Q: The target is acylphosphatase from Eubacteriales: MIRKHVIVRGRVQGVGFRYITSSIASKYHVTGWVRNEYDGSVEIEVQGPEHRVEMFLNELGQGYRFARIDSMDVTEIPTINALKEQQFRIRH

The starting minibinder is: DEEEEEEEYDELAEEAYREFAEEYADEMDESTVLKFRVDMVQDRFNYYLAKLYKMAKKKGNEESIKKVKDIFDENEKMFEKLMDIIDELAKQ

Co-folded model of the target and the binder:
């Protein structure tokens, strides 16, 4: 189990990017959340087995036709108790 | 180039949310559709709020930067209340 903090920068707000992120997270069975930030970036925390988190990040970075990703800053952060977070959710 | 990108954003944003709504319409009940559309409005608002943030930052206007961050926070609280109301009505 690993946990990553991700900041996605680019033209990524207003185009449904959070929903695509949630869909990819469901596909790879990872947990966490995604939210918009005041500066136009999208913030993600994602947790799961290392190979699944890597597959999630790889597919997310391949692109989404309505968004332009300019950068993704990925850092590892401490894991949380899996019982406290059992799904991937969009934060509003 | 910037003006052209802004025109494309508006069209891309509209198309993105239309396509997402069409793809998932059969899987959504009335309250879920409403929450999705309300979230779409917030997503678009956040995009333009981020533009204002960047404008204030470029001008070095710290007062406006703080005001934009405050508006972002208040907007999140407002939309949480809207989502709660939709959820409450959906249970009846």

A: All structures and outcomes here are computed predictions, with no experimental confirmation.

Q: What happens with L to I at position 12, Y to F at 24 and Q to E at 42?

A: The old side chains only graze the target: L12 at R11 and F66, Y24 at S23, Q42 at H92. Predicted affinity holds about level, so the starting design stays. I12 packs closer and E42 pairs with target R18, while F24 loses touch.

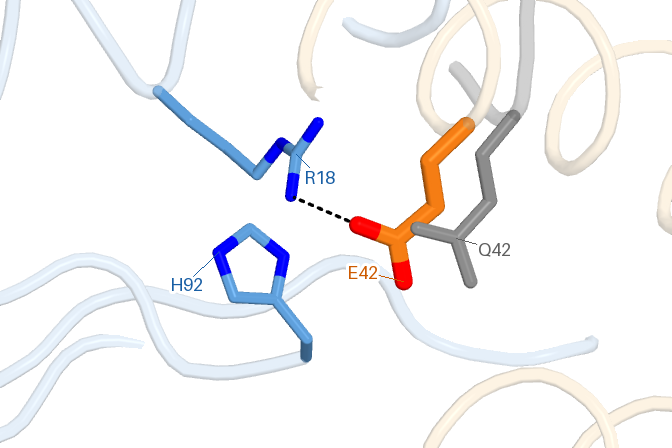
Q to E at position 42 beside target R18 and H92, with the old side chain gray, the new orange and target residues blue. Dashes in these pictures mark polar contacts in a single prediction; the text follows the consensus of the predictions, so the two can differ.

Q: And E to I at position 15, F to L at 36 and D to E at 43?

A: E15 pairs with target R65, F36 rests on target Y19, and D43 hydrogen-bonds to the backbone of the target's G14–G16 loop. The candidate ranks far worse, with no reliable pose. Glutamate may be too long for that loop, though no edit is isolated.

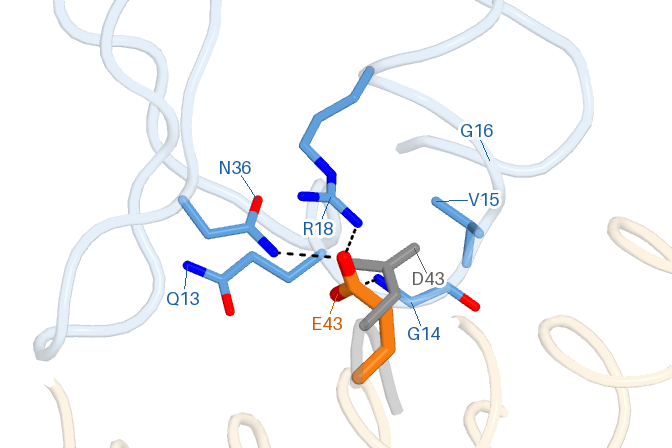
D to E at position 43, with target G14–G16, R18 and N36.

Q: What about F to H at position 36, K to E at 54 and F to I at 72?

A: F36 touches target Y19, K54 brushes target D39, and F72 covers target N36–Y38. Predicted affinity falls sharply. I72 reaches only Y38, suggesting that a flat ring suits this surface better.

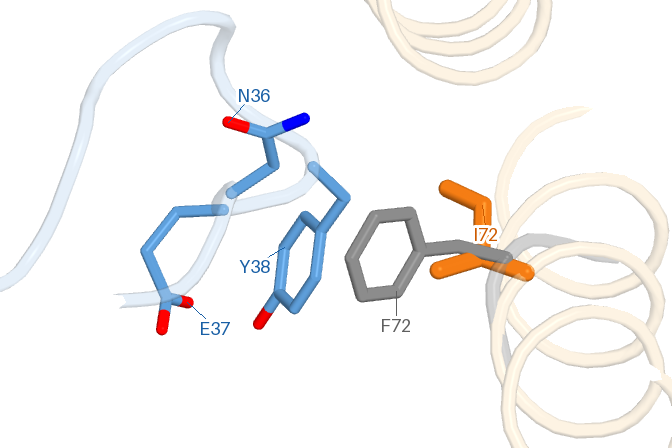
F to I at position 72, with target N36–Y38.

Q: L to I at position 12, Y to I at 17 and Y to M at 53?

A: L12 grazes target R11 and F66, Y17 lies on the target loop, and Y53 meets target Y38 and D39. This scores far below the current lead, without a credible pose. I12 was tolerated earlier, so the lost rings are likelier causes.

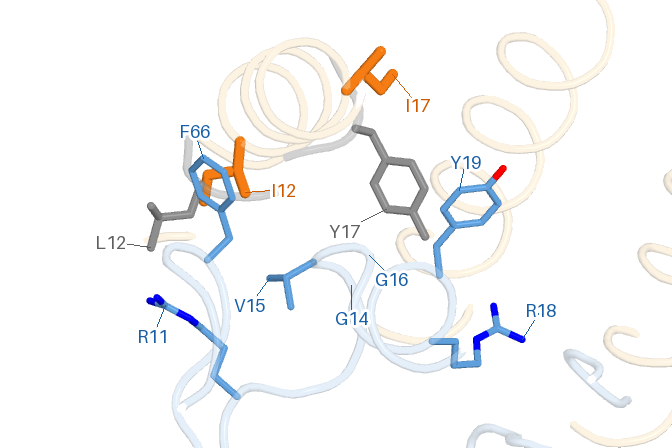
L to I at position 12 and Y to I at 17, with target R11, G14–G16 and F66.

Q: Y to Q at position 17, D to L at 43 and K to N at 54?

A: Y17 and D43 both hold the target loop, while K54 skims target D39. A much weaker binder is expected, and its placement is uncertain. Leucine's side chain cannot accept backbone hydrogen bonds, which probably contributes.

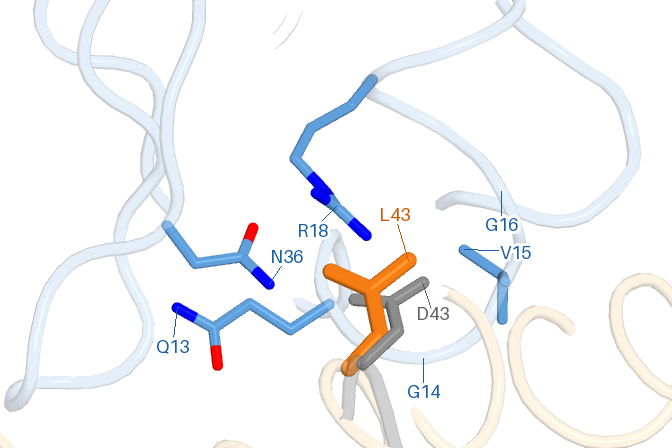
D to L at position 43, laid onto the earlier pose, with target G14–G16 and R18.

Q: D to H at position 39, A to L at 50 and E to Q at 76?

A: Binder D39 engages target R18, Y19 and H92; A50 touches target D39, and E76 target H92. The edits are predicted to diminish binding greatly. The R18 salt bridge goes, and binder D43 loses its loop hydrogen bonds, perhaps because added bulk displaces the helix.

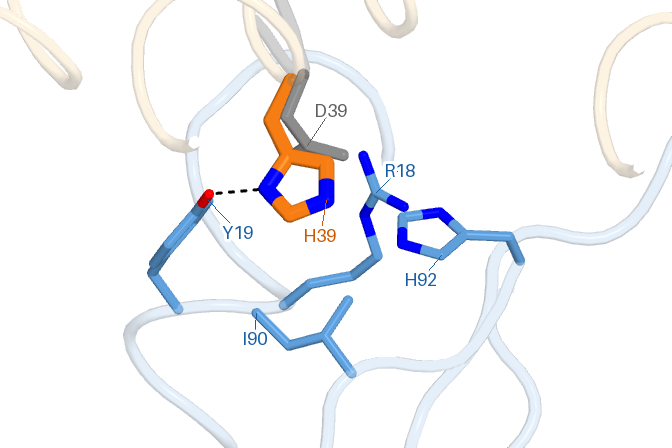
D to H at position 39, with target R18, Y19 and H92.

Q: E to D at position 19, F to I at 20 and Y to F at 24?

A: E19 contacts target R65 and F66, F20 leans on target Y19, and Y24 grazes target S23. Predicted affinity rises, making this the current lead. D19 gives up the salt bridge, but binder I20 reaches target G16 as well as Y19. That fit may help, although the credit cannot be divided.

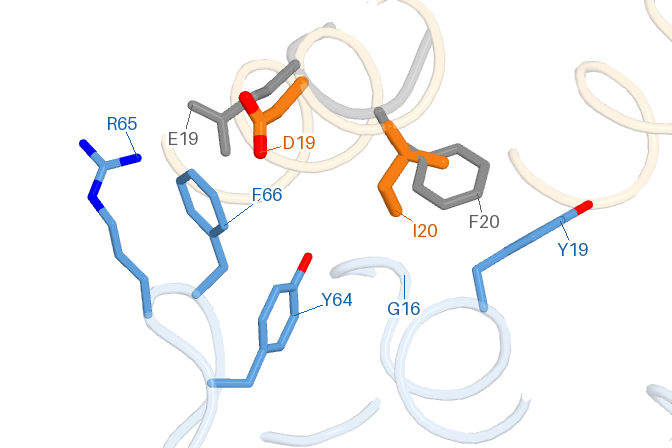
F to I at position 20 and E to D at 19, with target G16, Y19, R65 and F66.

Q: F to Q at position 36, K to D at 69 and F to W at 72?

A: F36 sits against target Y19, and K69 and F72 against target Y38. The candidate ranks far worse. W72 keeps its contacts, but Q36 and D69 hardly reach their partners, so lost packing on the tyrosines is a plausible cause.

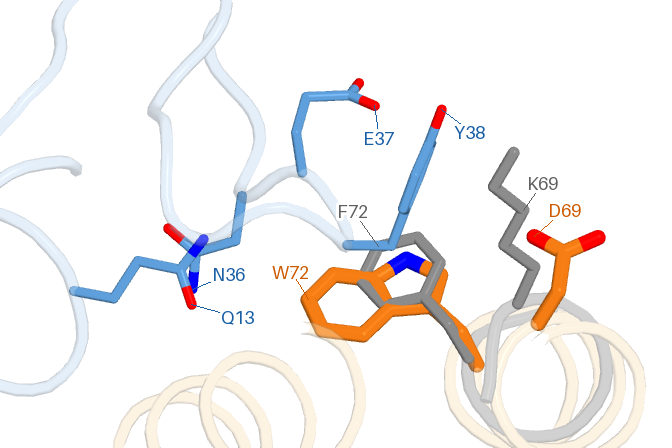
F to W at position 72 and K to D at 69, with target N36–Y38.

Q: A to D at position 16, D to Y at 43 and M to S at 83?

A: A16 nestles against target V15 and F66, D43 grips the loop, and M83 touches target H92. Predicted affinity falls steeply, and no dependable pose emerges. Charge in a hydrophobic spot and a bulky ring against the loop could both be responsible.

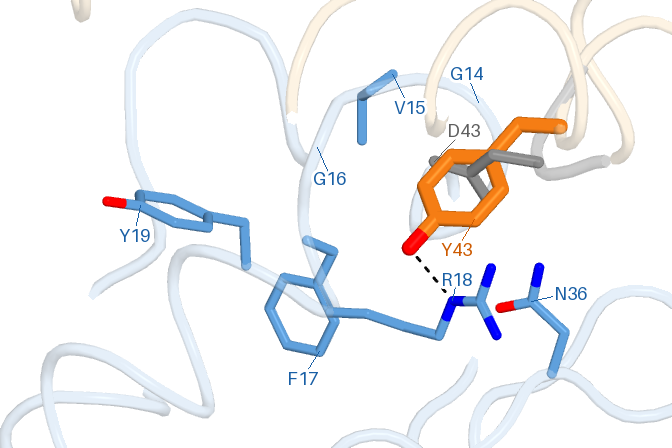
D to Y at position 43, with target G14–G16, R18 and N36.

Q: A to R at position 16, Y to F at 17 and A to Y at 50?

A: A16 and Y17 share target V15, and A50 meets target D39. This scores far below the current lead. R16 approaches target R65, probably repelling it, while F17 has no lasting contact.

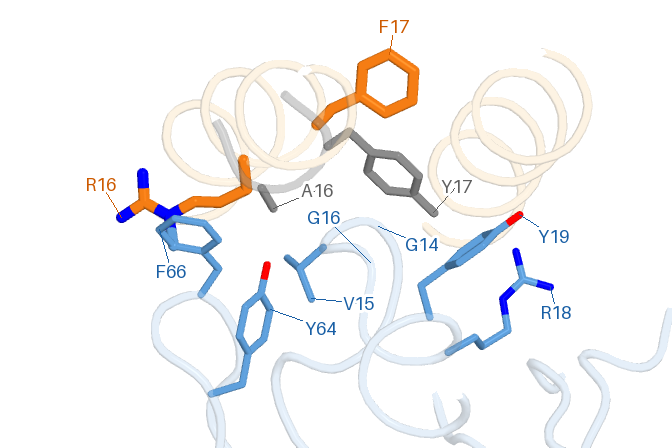
Y to F at position 17 and A to R at 16, with target G14–G16 and F66.

Q: L to E at position 12, Y to F at 53 and K to Q at 54?

A: L12 touches target F66, Y53 covers target Y38 and D39, and K54 brushes the latter. The ranking is essentially unchanged, and the current lead stays. E12 pairs with target R11 and Q54 bonds to target D39's backbone, without net benefit. F53 packs as before, suggesting the hydroxyl is dispensable.

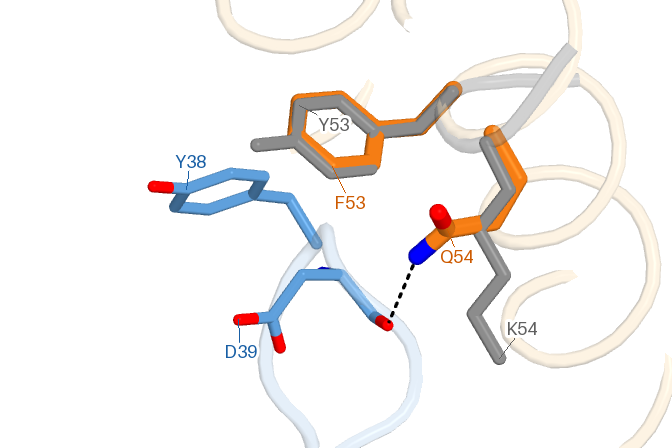
Y to F at position 53 and K to Q at 54, with target Y38 and D39.

Q: L to V at position 12, D to G at 43 and F to N at 72?

A: These residues contact the target's F66, loop and N36–Y38 stretch, respectively. A far weaker binder is expected. G43 forms no loop hydrogen bonds and N72 retains only Y38, losses that apparently outweigh new contacts elsewhere.

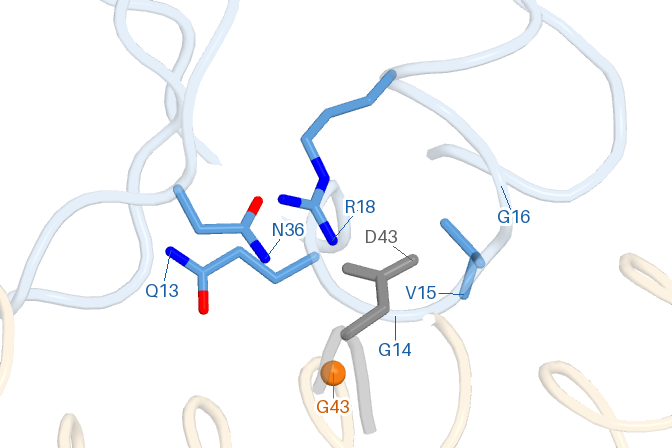
D to G at position 43, with target G14–G16, R18 and N36.

Q: F to L at position 36, D to E at 43 and E to Q at 76?

A: F36 meets target Y19, D43 bonds to target G14 and G16, and E76 touches target H92. Predicted affinity falls a long way. L36 and Q76 keep their partners. E43 pairs with target R18 but bonds to the loop only at G14, again suggesting that length matters.

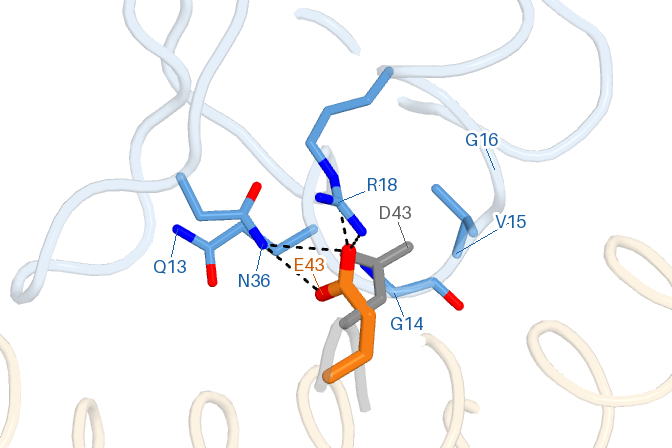
D to E at position 43, with target G14–G16, R18 and N36.

Q: E to K at position 15, D to L at 39 and F to H at 72?

A: E15 pairs with target R65, binder D39 bonds to target R18, Y19 and H92, and F72 covers target N36–Y38. The edits are predicted to boost binding, and all carry forward. K15 loses the salt bridge, L39 packs against target R18 and I90, and H72 bonds to target N36's backbone. Either new interaction could explain the gain.

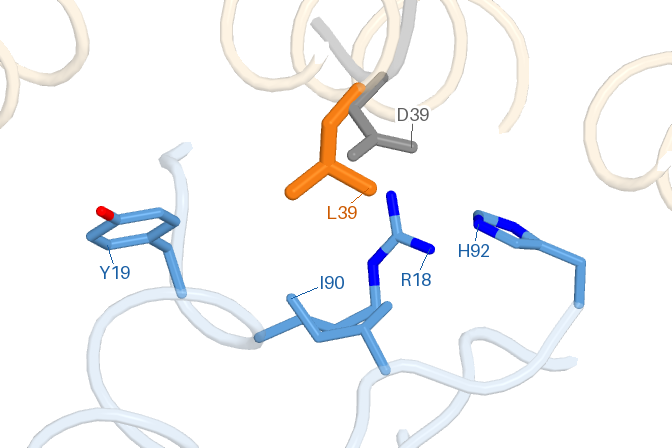
D to L at position 39, with target R18, Y19, I90 and H92.

Q: I to L at position 20, Q to N at 42 and E to D at 76?

A: Binder I20 touches target G16, Y19 and I20; Q42 bonds to target R18 and H92, and E76 rests on H92. The candidate ranks worse. The shorter N42 misses H92 and binder F24 leaves target S23, possibly loosening the fit.

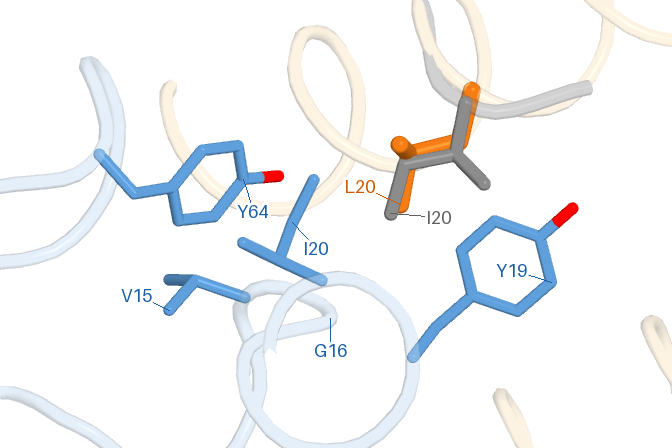
I to L at position 20, with target G16, Y19 and I20.

Q: L to A at position 12, Y to T at 47 and K to T at 54?

A: L12 packs against target R11, V15 and F66, Y47 against target Q13, and K54 grazes target D39. This scores below the current lead. A12 scarcely reaches its patch, and binder Y9 and Y17 lose hydrogen bonds to target G14. Smaller side chains may leave gaps.

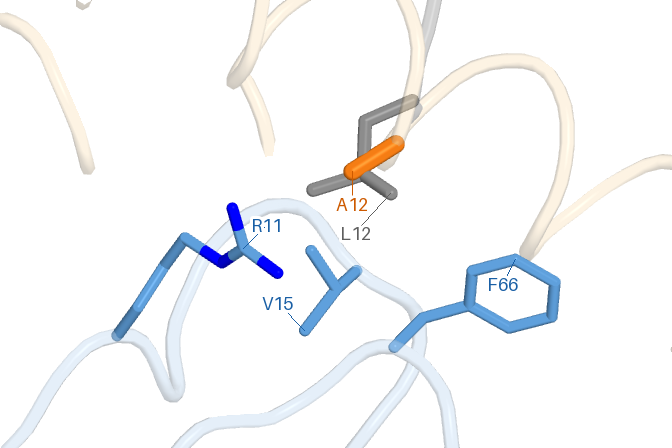
L to A at position 12, with target R11, V15 and F66.

Q: Which design ranks best overall?

A: The one carrying K15, D19, I20, F24, L39 and H72 ranks far better than the start, with a confidently predicted interface: DEEEEEEEYDELAEKAYRDIAEEFADEMDESTVLKFRVLMVQDRFNYYLAKLYKMAKKKGNEESIKKVKDIHDENEKMFEKLMDIIDELAKQ

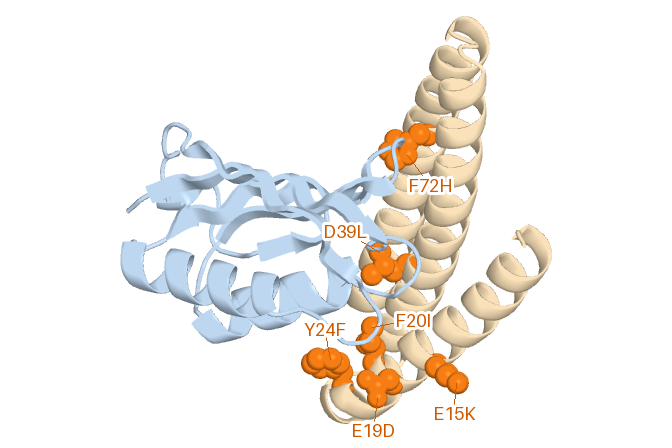
The final complex, target pale blue and binder pale orange, with changed side chains as orange spheres.

Q: What does this target want from a binder?

A: Since edits came in groups, individual preferences are inferred. The predictions favor aspartate at binder position 43, bonding to the target's G14–G16 backbone, R18 and N36, with binder Y9 and Y17 flanking that loop. They favor small A16 beside L12 on the target's V15 and F66, and binder I20 and F36 on target Y19. Binder L39 suits target R18 and I90, Q42 reaches target H92, and a ring at 53, K69 and H72 surround target Y38.

They disfavor replacing binder D43 or Y17, putting charge at 16, adding bulk at 50 and removing the ring at 36 or 72. Extra salt bridges are no guarantee of higher predicted affinity.